Engineer: The target is a DUF1659 domain-containing protein from Aminobacterium, and the binder is a 78-residue minibinder.

Target sequence: MEVYIPMESRLQIRVNIGFDDNGDPVTRSLNFADVQSEAVALNVAAVSAALGGLLDYPITETRKIDTNVVE

Starting binder sequence: DLEDDSPAAAATYVASVVYTLGNALRANGFETASEDAVEQRIRDRFSVEELSKARKGTSDDIKIDFLDAVMDLLLQVQ

Structure prediction before any mutation:
Amino acid sequence: MEVYIPMESRLQIRVNIGFDDNGDPVTRSLNFADVQSEAVALNVAAVSAALGGLLDYPITETRKIDTNVVE
Amino acid sequence: DLEDDSPAAAATYVASVVYTLGNALRANGFETASEDAVEQRIRDRFSVEELSKARKGTSDDIKIDFLDAVMDLLLQVQ
């Protein structure tokens, strides 16, 4: 029986810093490695919101990106 | 705004940000590196001028890079 073995996880916080000449949103990202693979969405969202309080720009998306080995 | 571009003002701002984000991380189940160590590494990476720009919000790139660095360093538990 195959299983996923968690390896590493990171958070990616995406912000809208404005719009280009075509009216398309301009996005910047903050990336944080070394996040525990078992971190739960509620706690990730709270951390993202705290960071959002220090930013001048709206957060458009918060991602947890997980890497797994299949065994 | 040139009223306070001193190394002391920069250090106070860095400490404030590290404390705010460190508390948020710990309250939500994340382990953090030493805040004093993070503060020192930030002051080694960013000039007083850059930290002033981050504080005042006069450069989007510097502010995002600064906050990215603080969070990244806090999460590098040693």

What does the site look like?

Analyst: It spans helices, strands and loops. The target's helical part offers nonpolar V47, A50, L51 and L54, with N43 nearby. A strand runs from R28 to A33, and a loop carries L55, D56 and Y57. The binder meets this surface mainly with helices 1 and 4. All structures and binding effects here are computed, not measured.

Engineer: Binder D72, in helix 4, only grazes target N31, F32 and A33. What does D72L do?

Analyst: Predicted affinity decreases, so the starting design remains the running best. Leucine keeps just a faint contact with target F32. It probably gives up a polar group without finding useful packing in return.

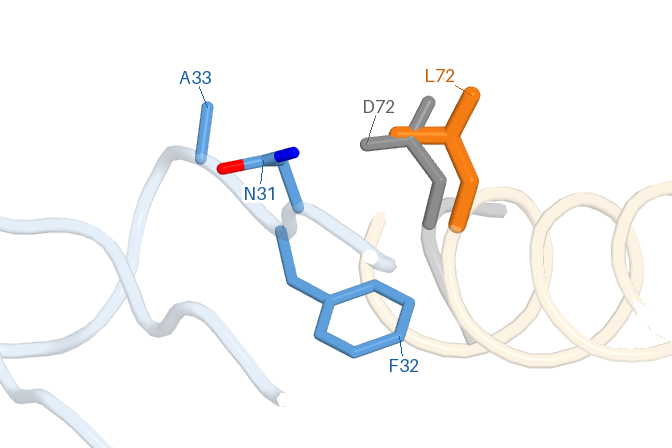
Binder substitution D72L beside target N31, F32 and A33, with the old side chain gray, the new one orange and target residues blue. The close-ups each come from a single predicted structure, whose polar contacts are dashed; the description keeps to bonds found in a majority of the models.

Engineer: In helix 1, binder N28 makes a backbone hydrogen bond to target N43 and rests against N43 and V47. How does N28M fare?

Analyst: This mutant is far inferior by the score, and asparagine stays. The binder cannot be placed on the target with confidence, so there are no reliable contacts to explain the loss.

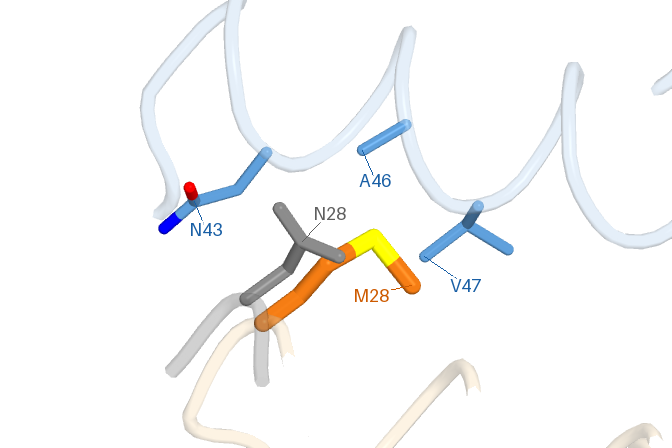
Binder substitution N28M with target N43, A46 and V47.

Engineer: Binder L25, also in helix 1, lies against target V47. What about L25H?

Analyst: Predicted binding is weaker, so leucine is kept. Histidine still meets target V47, and binder M71 gains target L51, but binder N28 loses V47 and binder L75 loses target F32. A polar ring may suit this nonpolar patch less well and disturb its neighbours.

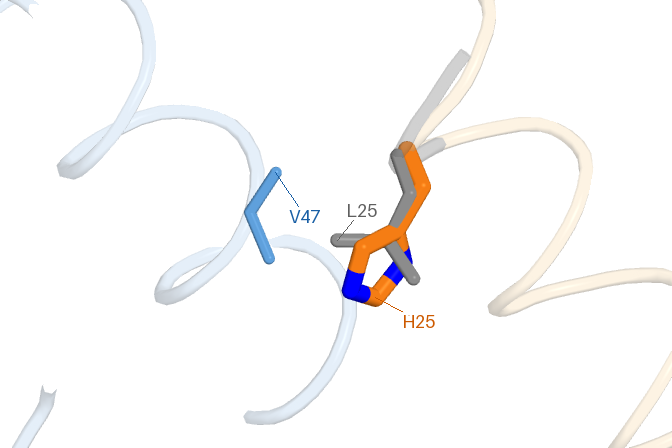
Binder substitution L25H beside target V47.

Engineer: Binder F30 sits in a loop, touching target A39, N43 and V47. What happens with F30Y?

Analyst: Predicted affinity decreases sharply, and the running best is unchanged. No dependable bound arrangement emerges. Tyrosine adds only a hydroxyl, which might lack room or a partner here, but that is conjecture.

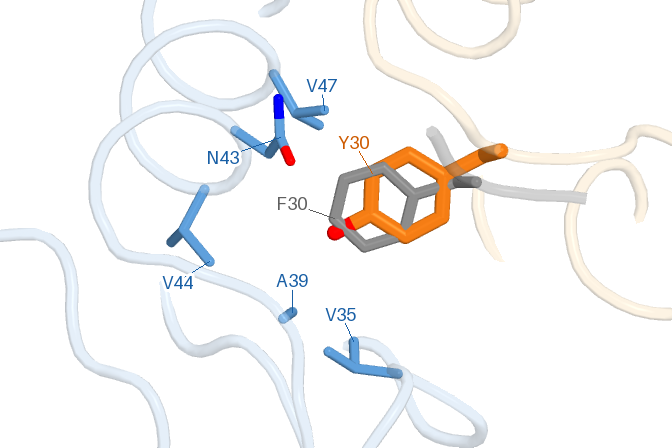
Binder substitution F30Y among target V35, A39, N43, V44 and V47.

Engineer: Back at binder D72, with its faint contacts to target N31, F32 and A33, what does D72N give?

Analyst: The mutant is superior by the score and becomes the running best. N72 hydrogen-bonds to the backbone of target N31 and A33 and packs against F32, while binder G29 gains a backbone hydrogen bond to target Q36. An amide can both donate and accept hydrogen bonds, which likely suits this strand better than aspartate or leucine.

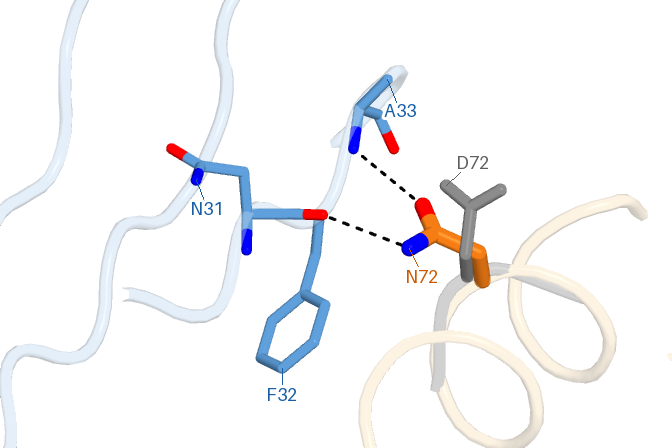
Binder substitution D72N with target N31, F32 and A33.

Engineer: Binder N28 has its backbone hydrogen bond to target N43 and its packing against N43 and V47. How does N28V compare?

Analyst: Predicted binding is much weaker, and the substitution is dropped. Valine touches target A46 instead. Binder G29, F30 and L67 lose target Q36, A39 and L51 respectively, although binder I64 gains target Y57 and binder M71 gains target L51. Together with methionine, this suggests that nonpolar replacements do not reproduce asparagine's fit at target N43.

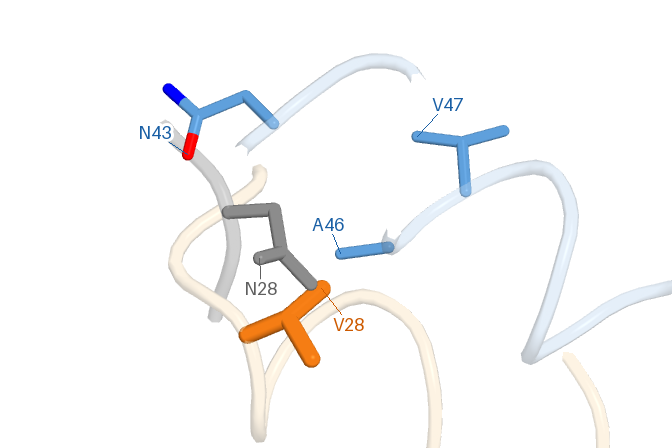
Binder substitution N28V near target N43, A46 and V47.

Engineer: In helix 4, binder D68 touches target L30 and hydrogen-bonds to the backbone of target N31. What follows from D68L?

Analyst: Predicted affinity decreases greatly, so the running best stands. Leucine packs against target L30 and F32, but its side chain cannot hydrogen-bond. Binder N72 also loses its bond to target N31, binder G29 its bond to target Q36, and binder L75 its contact with target F32. Polar attachment to the strand seems to matter more than added packing.

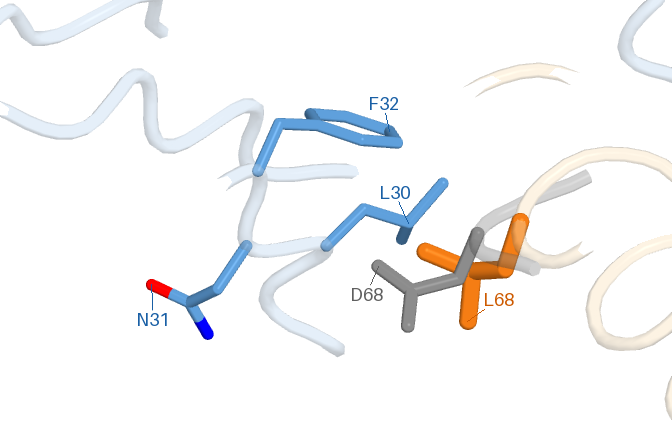
Binder substitution D68L with target L30, N31 and F32.

Engineer: Binder N72 bonds to the backbone of target N31 and A33 and leans on F32. And N72H?

Analyst: That mutant is inferior by the score, so N72 stays. Histidine makes neither bond and only brushes target F32. Its ring is polar, but probably cannot place a donor and an acceptor where the amide does.

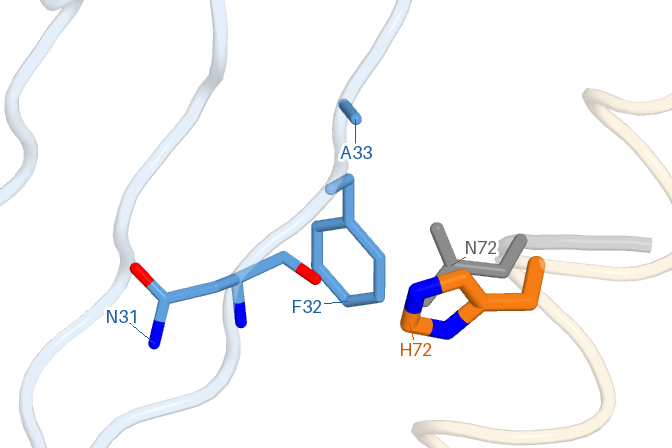
Binder substitution N72H beside target N31, F32 and A33.

Engineer: Binder G57, in a loop, is in marginal contact with target D56. What does G57R do?

Analyst: Predicted binding is weaker, and glycine is retained. Arginine lies against target Y57 without forming a salt bridge to D56. The new contact does not explain the loss, though the loop may need glycine's backbone freedom.

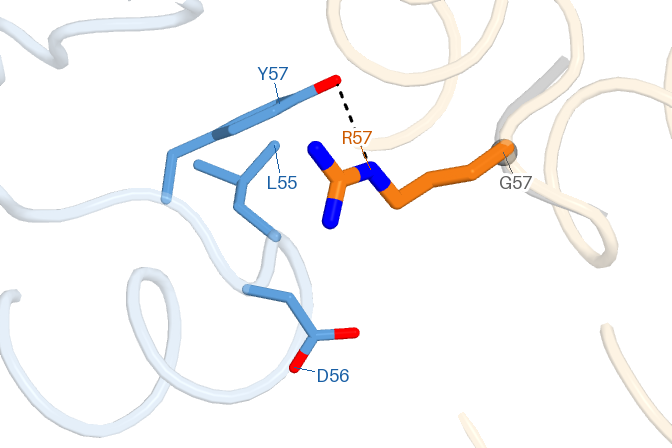
Binder substitution G57R near target L55, D56 and Y57.

Engineer: Binder A24, in helix 1, scarcely reaches target V47 and A50. How does A24V turn out?

Analyst: Predicted affinity decreases, leaving alanine in place. Valine does pack against both target residues, and binder I64 gains target Y57, so the contacts alone do not account for the result. One possibility is that valine, which branches close to the backbone, suits the helix less well.

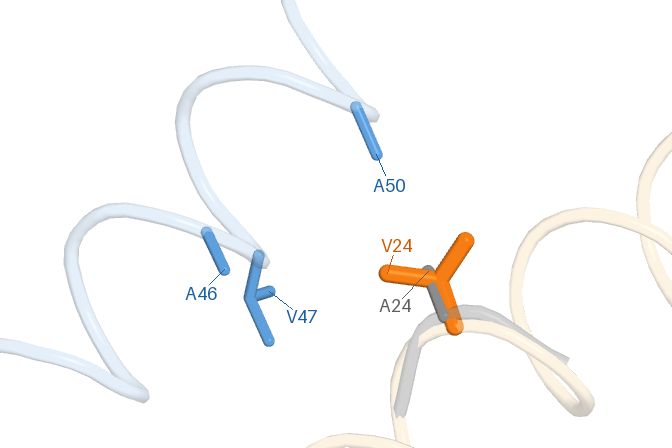
Binder substitution A24V with target A46, V47 and A50.

Engineer: Binder D68 contacts target L30 and bonds to the backbone of target N31. What about D68E?

Analyst: Predicted binding is stronger, and E68 joins N72 in the running best. Glutamate keeps both interactions and adds packing against target F32, although binder L75 loses that residue. Leucine also reaches F32, so the likely advantage is getting there while preserving the hydrogen bond.

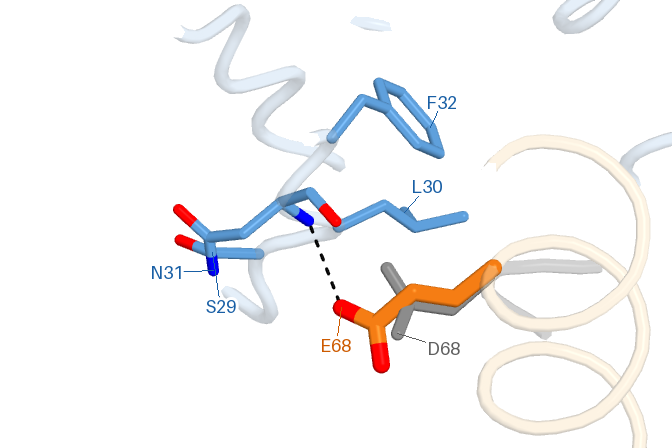
Binder substitution D68E along target S29, L30, N31 and F32.

Engineer: Binder D60, in helix 4, hydrogen-bonds to target Y57 and rests against it. What is the effect of D60A?

Analyst: Predicted affinity increases, and this mutant becomes the running best. Alanine gives up the hydrogen bond but packs against both target I17 and Y57. A methyl group may suit those largely nonpolar neighbours better than a carboxylate, which is costly to withdraw from water.

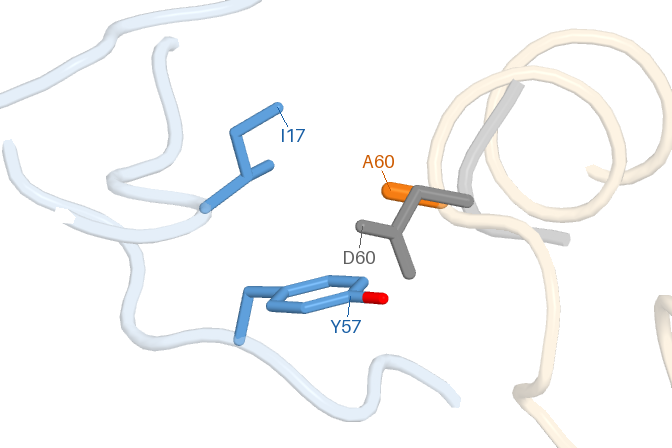
Binder substitution D60A beside target I17 and Y57.

Engineer: Further along helix 4, binder M71 touches target F32. How does M71Y do?

Analyst: It is far inferior by the score, so methionine stays. Tyrosine contacts target F32, V47 and L51 and hydrogen-bonds to the V47 backbone, while binder K63 gains a bond to the backbone of target L54. However, binder L21 loses target L51, and binder G29 loses its bond to target Q36. The rigid ring may gain its contacts by displacing helix 1 and the following loop.

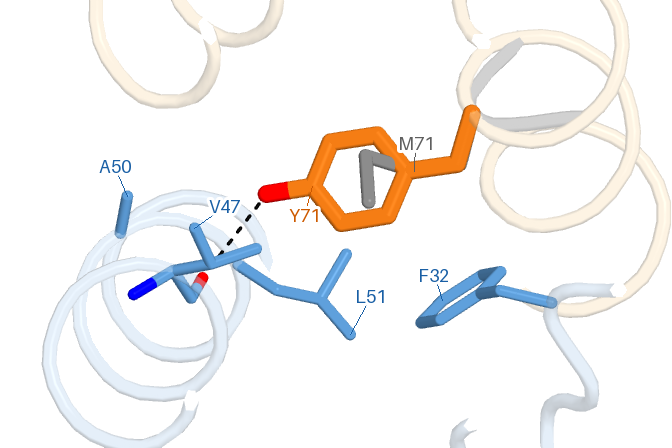
Binder substitution M71Y among target F32, V47, A50 and L51.

Engineer: Binder Q40, in helix 2, has no consistent contact with the target. What does Q40R change?

Analyst: Predicted binding is about the same, and the substitution is not carried forward. Arginine makes no lasting contact either, presumably because the position lies away from the interface.

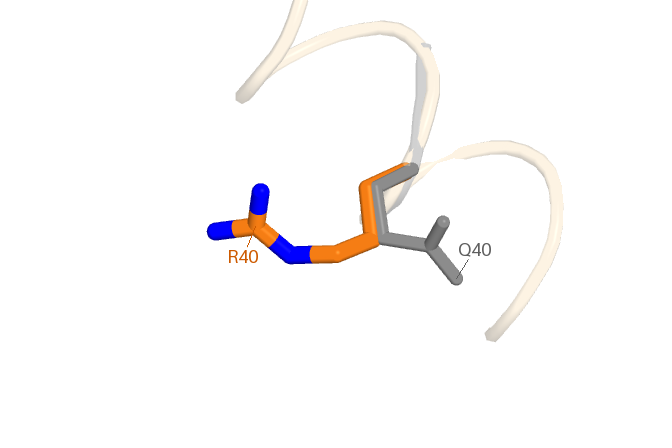
Binder substitution Q40R, with no target residue close enough to draw.

Engineer: Binder D61, in helix 4, forms a salt bridge with target R28. What happens with D61N?

Analyst: The two designs are about level by the score, so D61 remains. Asparagine hydrogen-bonds to target R28, and binder D65 forms a salt bridge with that arginine, as it does in the starting design. This may compensate for the missing charge.

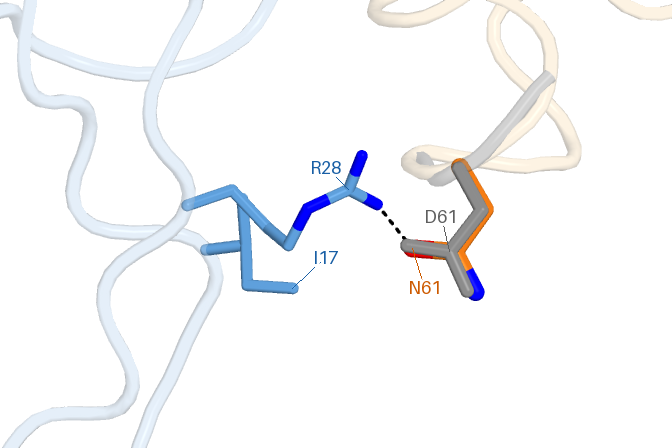
Binder substitution D61N with target I17 and R28.

Engineer: On the same helix, binder K63 makes a salt bridge with target D56. And K63M?

Analyst: Predicted affinity is essentially unchanged, and lysine is kept. Methionine lies against target L55, D56 and Y57, while binder I64 gains target V15. The extra packing plausibly offsets the lost charge pair.

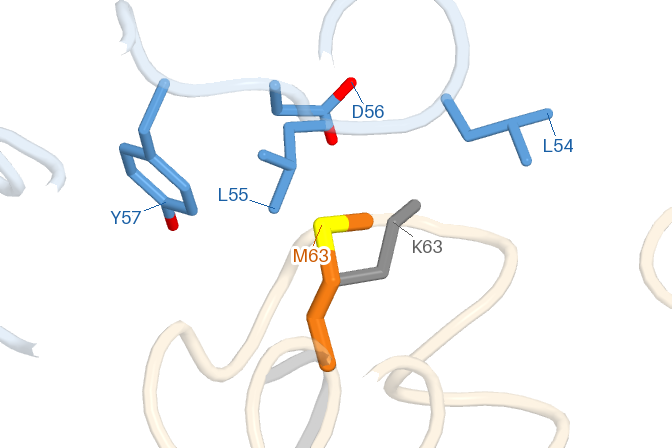
Binder substitution K63M near target L54, L55, D56 and Y57.

Engineer: Binder S34 is a loop residue without a persistent target contact. How does S34D compare?

Analyst: There is little difference in predicted binding, so serine stays. Aspartate does not engage the target steadily either, which probably explains why the added charge matters so little.

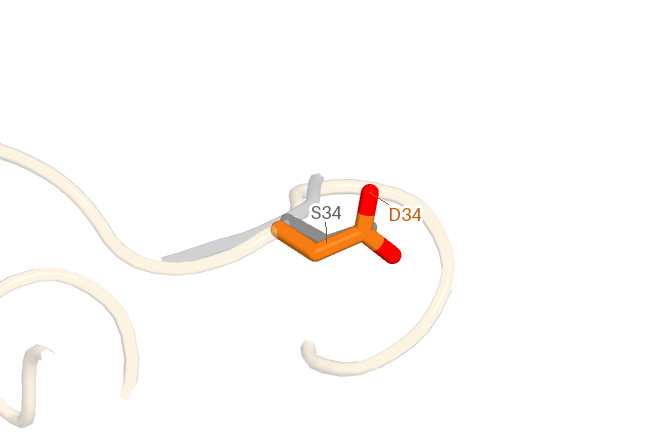
Binder substitution S34D, with no target residue near enough to show.

Engineer: Which design is best overall?

Analyst: The one carrying D60A, D68E and D72N. Its predicted binding is far stronger than that of the starting design, and its interface is modelled with confidence.

Final binder sequence: DLEDDSPAAAATYVASVVYTLGNALRANGFETASEDAVEQRIRDRFSVEELSKARKGTSADIKIDFLEAVMNLLLQVQ

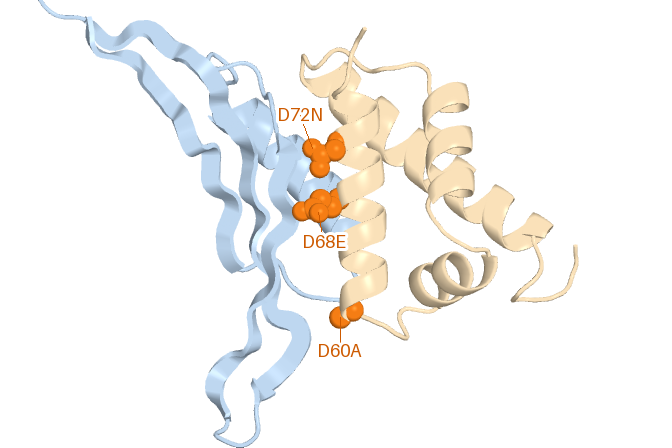
The whole final complex, with the target pale blue, the binder pale orange and side chains that differ from the start as orange spheres.

Engineer: What does this target want from a binder?

Analyst: The predictions favor polar side chains that bond to the backbone of the target's strand while packing against its F32: glutamate at binder position 68 and asparagine at 72. At binder position 60, they favor small, nonpolar alanine over aspartate against target I17 and Y57.

On the target's helical side, they favor keeping binder A24, L25, N28 and F30, with flexible M71 beside target F32. Binder T20, L21, I64 and L67 supply further packing, though no substitution tests them. The salt bridges from binder D61 and K63 each appear replaceable when other contacts compensate, and the substitutions at binder positions 34 and 40 make little difference.

The predictions disfavor nonpolar replacements at binder positions 28, 68 and 72, histidine at 25 or 72, tyrosine at 30 or 71, valine at 24 and arginine at 57. Added contacts alone do not ensure stronger predicted binding, especially when they come at the cost of hydrogen bonds to the target's strand.